Q: A phenylalanine sits exposed on a helix of the target, a DUF4276 family protein from unclassified Caldilineaceae. What are the sequences?

Target: MDELRYTLVAEGSSDAALLPILNWLLIQNGVRCPIQGERADVGALPLSIQPKLTDKIRASLDFYPCDLLFVHRDSDRYTREKRTQEICKAINDLSEELSPVFACVIPVRMQEAWLLIDEAAIKSAAGNRRYAGQLNLPPLNRLERIPDAKEVLNGLLRQASDLNRRRQRRFPVAKRARLVAEFIEDFTPLRQLSAFVALEEEVRSAIQANNWDL

Starting 70-residue minibinder: DERWEEIANRLARRVLAVIIIARTDPELAEALKAVVREELEAERRRARREGASTRHQEHFERLLRVLEQI

Backbone model:
Amino acid sequence: MDELRYTLVAEGSSDAALLPILNWLLIQNGVRCPIQGERADVGALPLSIQPKLTDKIRASLDFYPCDLLFVHRDSDRYTREKRTQEICKAINDLSEELSPVFACVIPVRMQEAWLLIDEAAIKSAAGNRRYAGQLNLPPLNRLERIPDAKEVLNGLLRQASDLNRRRQRRFPVAKRARLVAEFIEDFTPLRQLSAFVALEEEVRSAIQANNWDL
Amino acid sequence: DERWEEIANRLARRVLAVIIIARTDPELAEALKAVVREELEAERRRARREGASTRHQEHFERLLRVLEQI
Repeated sequence: MDELRYTLVAEGSSDAALLPILNWLLIQNGVRCPIQGERADVGALPLSIQPKLTDKIRASLDFYPCDLLFVHRDSDRYTREKRTQEICKAINDLSEELSPVFACVIPVRMQEAWLLIDEAAIKSAAGNRRYAGQLNLPPLNRLERIPDAKEVLNGLLRQASDLNRRRQRRFPVAKRARLVAEFIEDFTPLRQLSAFVALEEEVRSAIQANNWDL
Repeated sequence: DERWEEIANRLARRVLAVIIIARTDPELAEALKAVVREELEAERRRARREGASTRHQEHFERLLRVLEQI
């Protein structure tokens, strides 16, 4: 195949950080052709018209043609099984003509936990790769238990920036957080996280079923 | 680029809104379709003028095609 195109049905703009992770997963599981990922951020509507998940998926497939669809839903208080069932139902409610190959991206609580694995990457995203201090990243075996991984990540970025109090107010922490994944070269530590293992299993199955590793 | 991706997603959400509204209020949907078409055409022209990648320009064209099928 000339390229593998994928579409990520996103929950928001912070989902941009998932693209480097998904690219790494596809490569690690045997995809050798160029990979073209697109993020479909078709969530909240300004007129209080709330799309159903199936509407988001249908629109994403129409707007962003792809070979593989990733559907992101944080698990929050629910099990991975319940979130997977919601995604499967939404896909089954599509027309019979639409039968996408898909994989579920269901981080425990929030995806920012997946960025807390590489101190050097956080320093680089903060604009201060040579920051002399030590960032105290949470242990890998606690990442899925962090109540607010976003606040932890933002705090580490602010620390690594080494900016005084006045400049901290203007530090674009949300934009910097989205860059962290681009500075990570190796996402292997995430294989200790249950949600990542489950995602890799779905990715591997999709690649093998479609011979994308040839 | 992130600029063009953000603009495309914002307009994609407006196209989706027209799709949803058309189910229950076709007259309102037609009025909104005209507004969204003008926005899409303006951003397509701006993207071409400002040298957006072929991929981003094709994305705006795809959104227009989907809109016209509503």

A: That residue is the target's Phe63, and the binder meets the site with its first and third helices. Every structure here, and every gain, loss or tie, is a computed estimate rather than a measurement. Substitutions are always in the binder, and each round is compared with the template, the best design so far.

Q: The first round makes Glu5 to Ile, Ala12 to Ile, Ala17 to Ser and Arg23 to Asn. Does the variant gain or lose affinity?

A: On the target, Ala12 rests against Phe63, Arg23 pairs with Asp55, and Glu5 and Ala17 graze Arg39 and Leu45. The variant is predicted to lose much affinity, with no reliable bound structure. Crowding at position 12 or the missing salt bridge could be responsible.

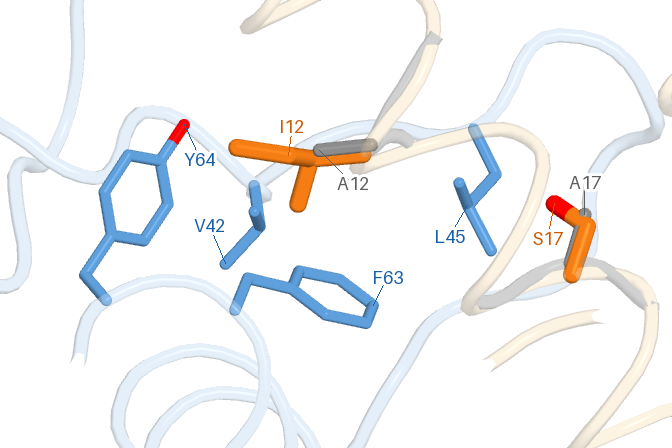
Ala12 to Ile and Ala17 to Ser, overlaid near the target's Leu45 and Phe63, with old side chains gray, new ones orange and target residues blue. These views use one predicted model apiece and draw its polar contacts as dashes; some don't hold up in repeat predictions, and the text doesn't count them.

Q: How would you categorise Arg13 to Asn, Ile20 to Phe, Ile21 to Met and His59 to Val?

A: Arg13 binds the target's Asp41 through both charge and a backbone hydrogen bond. Both isoleucines touch its Ile49, and His59 its Tyr64. The set is computed to be strongly affinity-reducing, and no dependable pose emerges. Asparagine lacks arginine's reach and charge, though the other changes may matter too.

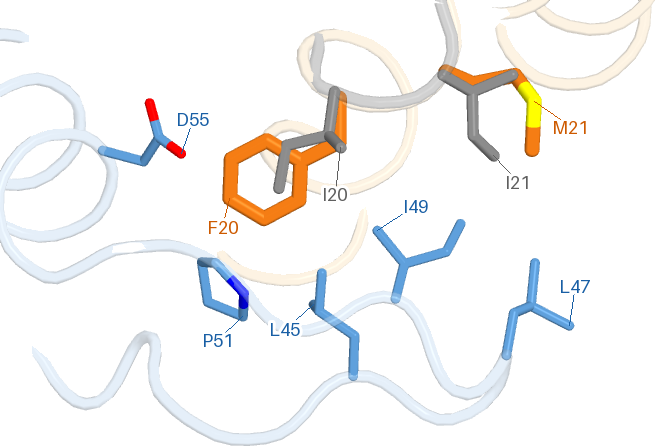
Ile20 to Phe and Ile21 to Met, overlaid near the target's Ile49 and Pro51.

Q: Is binding worse with Asn9 to Gln, Leu16 to Met and Arg23 to Val?

A: Asn9 hydrogen-bonds to the target's Tyr64 and the backbone of Arg39 and Asp41. Leu16 nestles against its Val42, Pro51 and Ala59, and Arg23 pairs with its Asp55. Yes, predicted binding is far worse, with no trustworthy placement. Even conservative replacements may spoil a close fit, and valine cannot form a salt bridge.

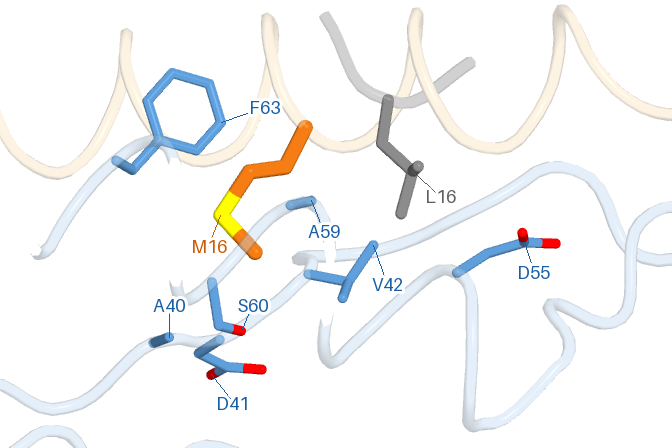
Leu16 to Met near the target's Val42, Ala59 and Phe63.

Q: What happens to affinity with Glu5 to Lys, Ala17 to Leu, Ile19 to Met and Arg62 to His?

A: The first three only brush the target, while Arg62 lies against its Phe63 and Pro65. Modelled affinity falls. Leu17 reaches the target's Pro46 and Ile49, Met19 its Phe63, and His62 adds a hydrogen bond to its Asp62 backbone. Binder Ile21 loses Ile49, however, so the new packing may partly displace the old.

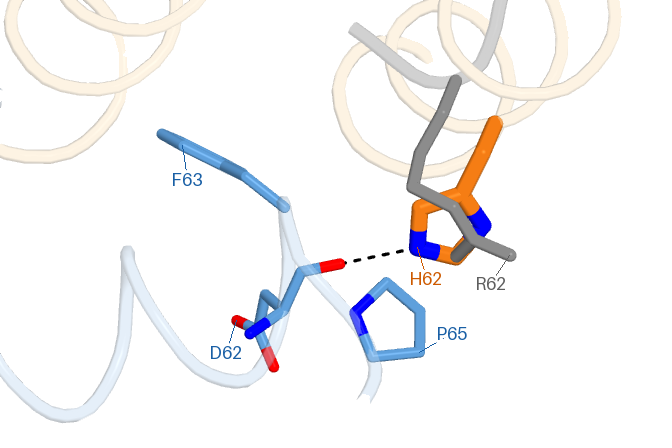
Arg62 to His beside the target's Asp62, Phe63 and Pro65.

Q: Which category fits Leu16 to Lys, Ile20 to Thr, Arg23 to Glu and Arg62 to Ile?

A: Leu16 and Ile20 cover the hydrophobic patch around the target's Pro51, and the arginines meet its Asp55 and Phe63. The prediction is affinity-reducing. The binder docks differently, and none of the new residues holds a contact. Polar groups probably suit that patch poorly, and glutamate would repel Asp55.

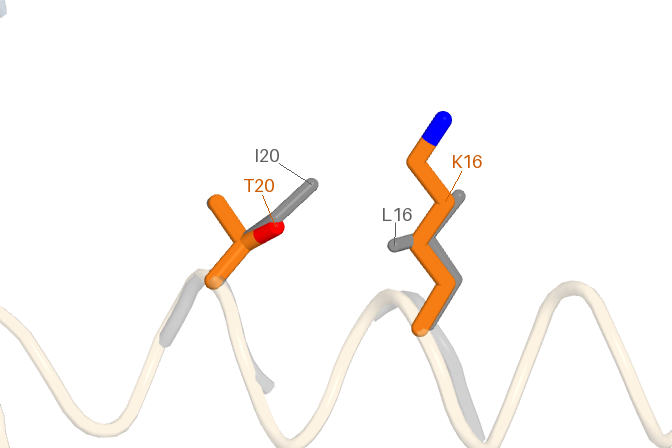
Leu16 to Lys and Ile20 to Thr, overlaid, with no target residue close enough to draw.

Q: Does the variant with Ala8 to Gly and Arg44 to Ile bind worse?

A: Ala8 skims the target's Tyr64, and Arg44, on the second helix, has no lasting contact. No, it is predicted to bind far better and becomes the template. Neither new residue adds a contact, but binder Ala12 now meets the target's Tyr64, and Ile19 its Phe63. Losing a methyl group may let the helix settle closer, although Ile44 could contribute.

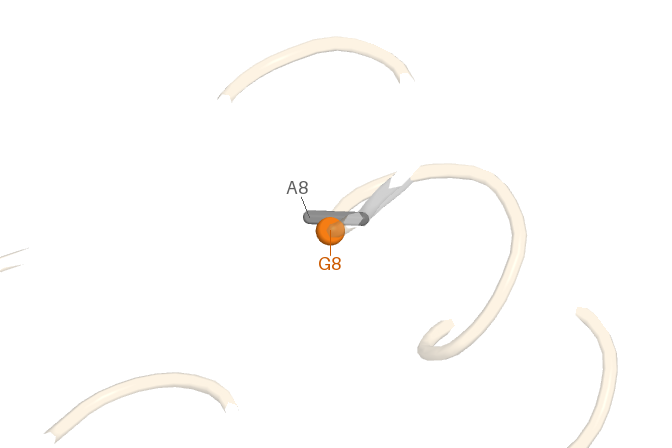
Ala8 to Gly, with no target residue close enough to draw.

Q: Is affinity gained or lost with Arg13 to Gln, Arg55 to Glu and Arg62 to Gln?

A: On the target, Arg13 holds the Asp41 backbone, Arg55 pairs with Glu38, and Arg62 leans on Phe63 and Pro65. A large loss is predicted, without a credible docked structure. Stripping positive charge opposite these acidic residues is a plausible cause.

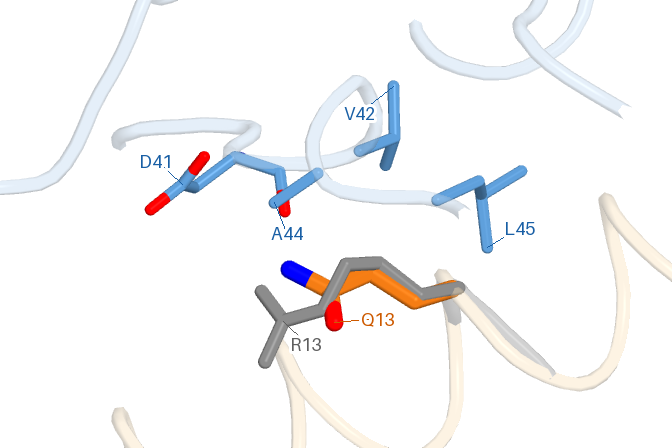
Arg13 to Gln, overlaid near the target's Asp41, Val42 and Ala44.

Q: Where do Asn9 to His, Arg13 to Val, Arg23 to Lys and His59 to Arg fall?

A: Asn9 and Arg13 grip the target's Asp41 loop, Arg23 pairs with its Asp55, and His59 touches its Tyr64 and Phe63 backbone. They are modelled as strongly affinity-reducing. Lys23 keeps the salt bridge and Arg59 gains one with the target's Glu38. But His9 turns to its Arg39, and Val13 only packs against its Val42 and Leu45, so losing the hydrogen bonds to Asp41 probably outweighs the gain.

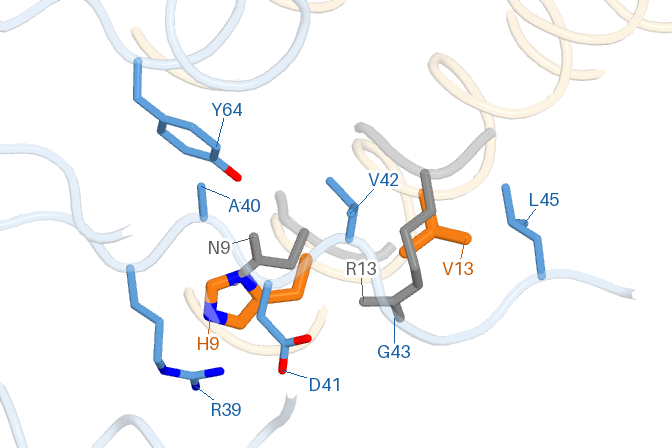
Arg13 to Val and Asn9 to His near the target's Arg39, Asp41 and Val42.

Q: Do Glu43 to Thr and Leu63 to Met make binding worse?

A: Glu43 has no stable partner on the target, and Leu63 touches the target's Phe63. Yes, computed binding is worse. Met63 keeps that contact while binder Ile19 loses its own with the same ring, which hints at altered packing.

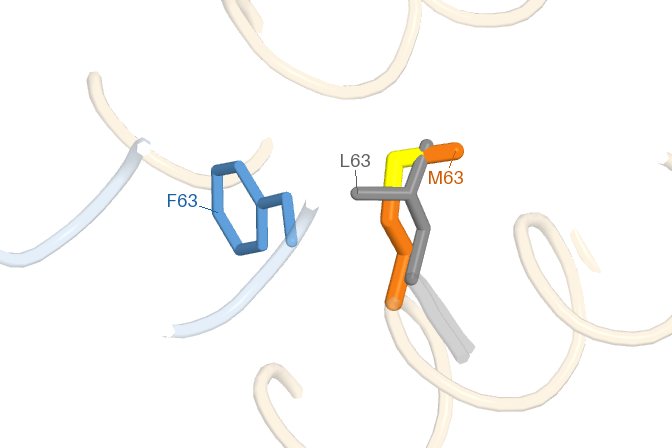
Leu63 to Met beside the target's Phe63.

Q: Does affinity rise or fall with Ala29 to Gly and Glu43 to Thr?

A: Both sit on the second helix, clear of the target. Predicted affinity falls. Neither replacement makes contact; binder Arg13 gains packing against the target's Asp41, and Ile19 slips off its Phe63. Glycine may loosen the helix, but the contacts offer no clear explanation.

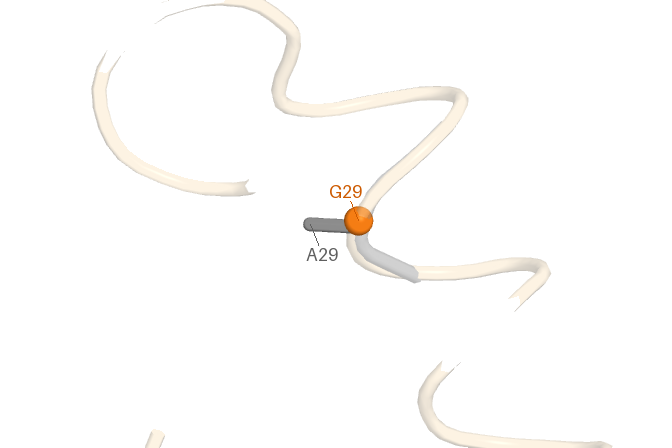
Ala29 to Gly, with no target residue close enough to draw.

Q: How do you classify Val15 to Lys with Val66 to Gly?

A: Both valines press on the target's Phe63, from different helices. The pair is predicted to be strongly affinity-reducing, leaving no convincing pose. A charge on one side and a gap on the other probably ruin the ring's hydrophobic pocket.

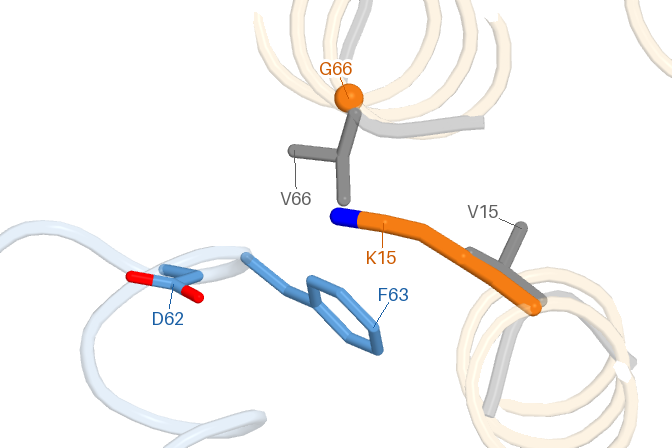
Val66 to Gly and Val15 to Lys, overlaid near the target's Asp62 and Phe63.

Q: Is the variant with Glu5 to Pro, Ile19 to Val, Arg55 to Tyr and Leu63 to Phe a worse binder?

A: Glu5 grazes the target's Arg39, Arg55 pairs with its Glu38, and Ile19 and Leu63 touch its Phe63. Yes, far worse in the model. The new phenylalanine still meets the target's ring, but Val19 does not, and Tyr55 packs against the target's Arg5 and Glu38 without a salt bridge. Proline may also distort the first helix.

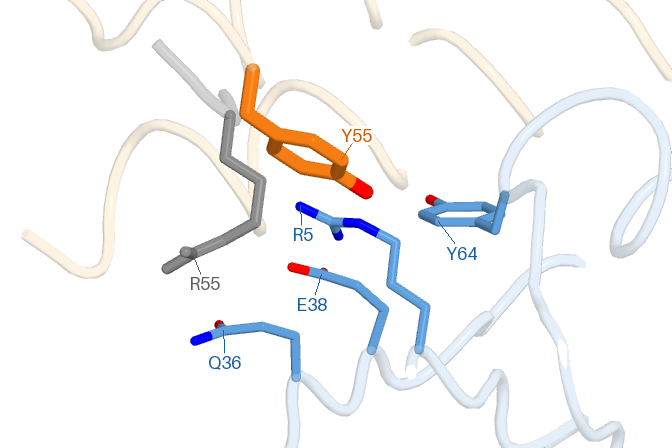
Arg55 to Tyr near the target's Arg5 and Glu38.

Q: Do Asn9 to Gly, Leu16 to Val and Arg55 to Asn gain or lose affinity?

A: Asn9 bonds to the target's Asp41 loop and Tyr64, Leu16 spans from its Val42 to its Phe63, and Arg55 pairs with its Glu38. They are expected to lose a great deal. The binder relocates, with Val16 against the target's Val101 and Ala206, and Gly9 and Asn55 out of contact. Shortening these anchors together likely leaves too little holding the original site.

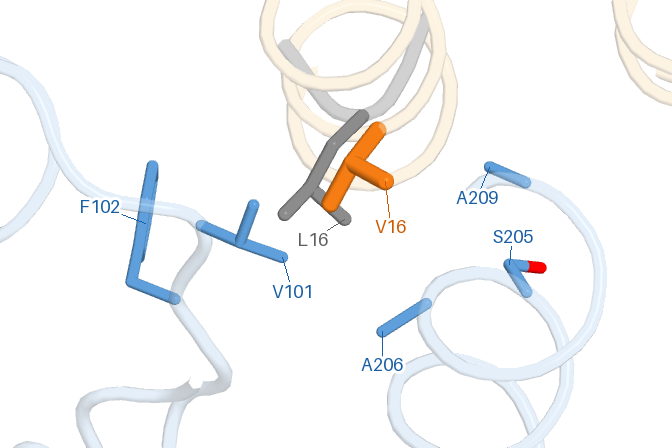
Leu16 to Val, overlaid near the target's Val101 and Ala206.

Q: What category suits His59 to Pro, Phe60 to Leu, Glu61 to Ala and Leu63 to Met?

A: His59 touches the target's Tyr64 and hydrogen-bonds to its Phe63 backbone, Leu63 meets that ring, and the other two make no steady contact. The set is predicted to be affinity-enhancing and becomes the template. Pro59 and Met63 keep the packing, and binder Glu58 gains a salt bridge with the target's Arg5, although Ala12 loses the target's Tyr64 and Ile19 its Phe63. The third helix may be reseated. Met63 appeared in a losing variant earlier, so its effect seems small or context-dependent.

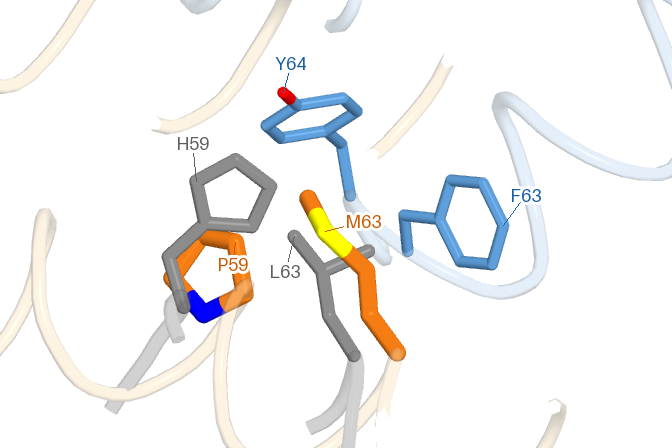
His59 to Pro and Leu63 to Met beside the target's Phe63 and Tyr64.

Q: Is binding worse with Arg10 to Ala, Ala31 to Arg and Glu43 to Thr?

A: None of these holds a contact with the target. No, predicted binding is better, and this is the new template. The replacements make no contacts either, so the interface doesn't explain the gain. Thr43 was also in two losing variants and cannot be credited alone.

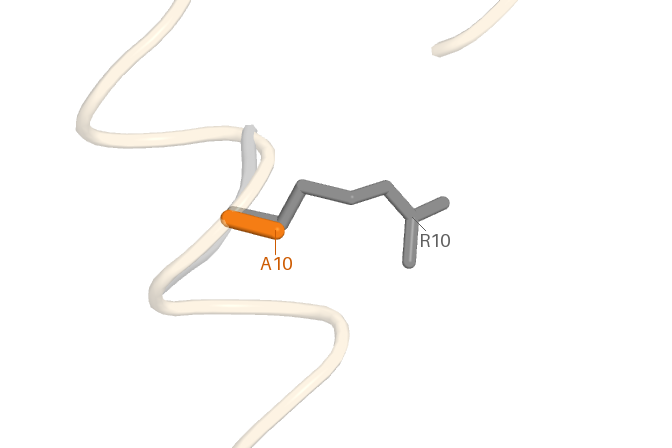
Arg10 to Ala, with no target residue close enough to draw.

Q: Which way does affinity move with Gly8 to Ala, Ile21 to Leu, Arg23 to Glu and Pro59 to Asp?

A: On the target, Gly8 and Pro59 lie by Tyr64, Ile21 touches Ile49, and Arg23 pairs with Asp55. Computed affinity drops sharply. The binder shifts: Glu23 lies against the target's Arg58, the other replacements lose contact, and Asn9 lets go of the target's Asp41. Repulsion from Asp55 and the restored methyl group are both possible causes.

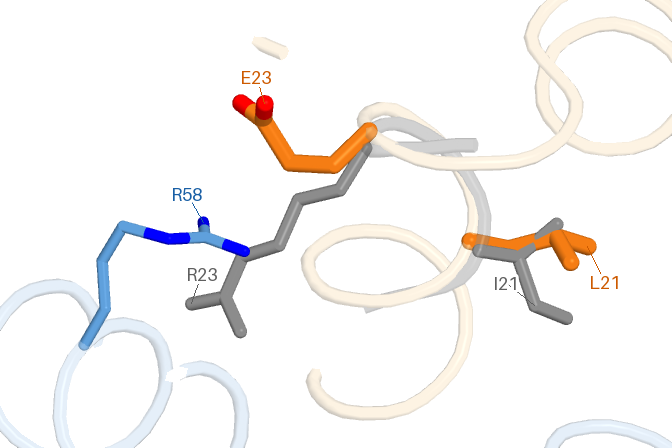
Arg23 to Glu and Ile21 to Leu, overlaid near the target's Arg58.

Q: How would you class Asn9 to His, Ile21 to Val and Glu58 to Asp?

A: Asn9 bonds to the target's Asp41 backbone and Tyr64, Ile21 touches its Ile49, and Glu58 pairs with its Arg5. The prediction is roughly affinity-neutral, so the template stays. His9 bonds to the target's Arg39 backbone and still packs against its Asp41. Val21 only grazes Ile49 and Asp58 loses the salt bridge, suggesting these edge contacts are dispensable.

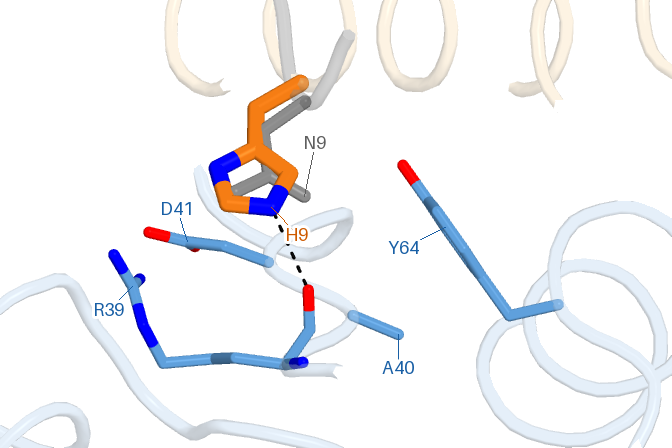
Asn9 to His near the target's Arg39, Asp41 and Tyr64.

Q: Do Arg13 to Ile, Leu16 to Val, Ala17 to Lys and Ile21 to Val give a worse binder?

A: Arg13 clasps the target's Asp41, Leu16 fills the patch by its Val42 and Pro51, and Ala17 and Ile21 lie near its Ile49. Yes, the predicted binding is far worse. Lys17 takes over Ile49 from Val21, and Val16 touches only the target's Leu45 and Phe63. Ile13 keeps hydrophobic contacts, but both it and Asn9 lose their hydrogen bonds. Packing alone apparently cannot replace them.

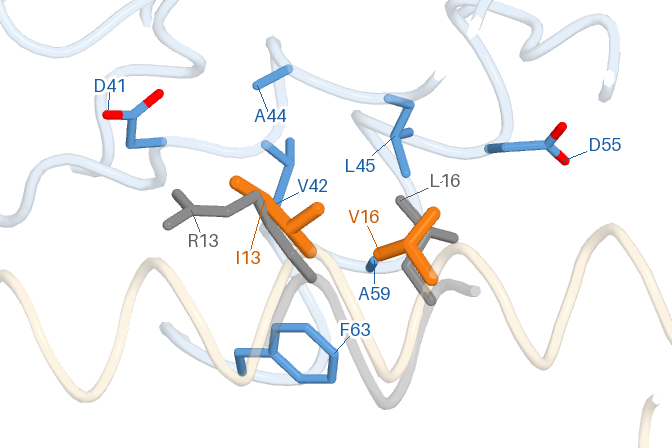
Leu16 to Val and Arg13 to Ile near the target's Asp41, Val42, Leu45 and Phe63.

Q: Which design is best overall?

A: The template carrying Ala8 to Gly, Arg10 to Ala, Ala31 to Arg, Glu43 to Thr, Arg44 to Ile, His59 to Pro, Phe60 to Leu, Glu61 to Ala and Leu63 to Met. It is predicted to bind far better than the start, with a confidently modelled interface.

Its sequence: DERWEEIGNALARRVLAVIIIARTDPELAERLKAVVREELEATIRRARREGASTRHQEPLARMLRVLEQI

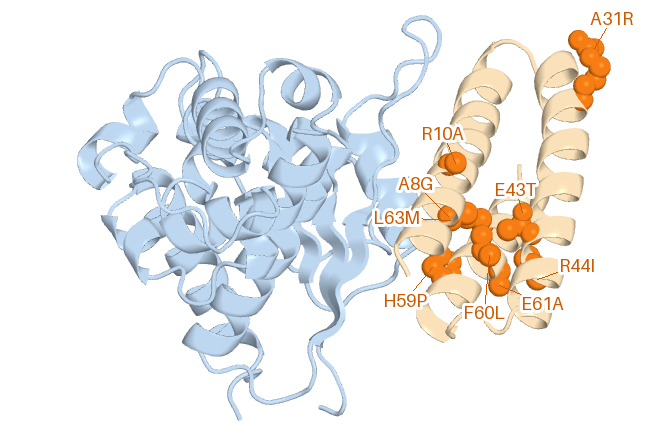
The final complex, with the target pale blue, the binder pale orange and side chains that differ from the start as orange spheres.

Q: What does this target want from a binder?

A: The predictions favor a hydrophobic pocket for the target's Phe63, built from binder Ala12, Val15, Met63, Val66 and the stem of Arg62. Beside it, Leu16 and Ile20 cover the patch formed by the target's Val42, Leu45, Ile49 and Pro51. The Asp41 loop suits arginine at binder position 13 and a hydrogen-bonding residue at 9, asparagine or sometimes histidine. Arg23 complements the target's Asp55, and Gly8 and Pro59 fit beside its Tyr64.

Since every round combines substitutions, these individual roles are inferences. The predictions argue against replacing Arg13 or Leu16, putting charges or gaps into the hydrophobic contacts, and placing acidic residues opposite the target's Glu38 or Asp55.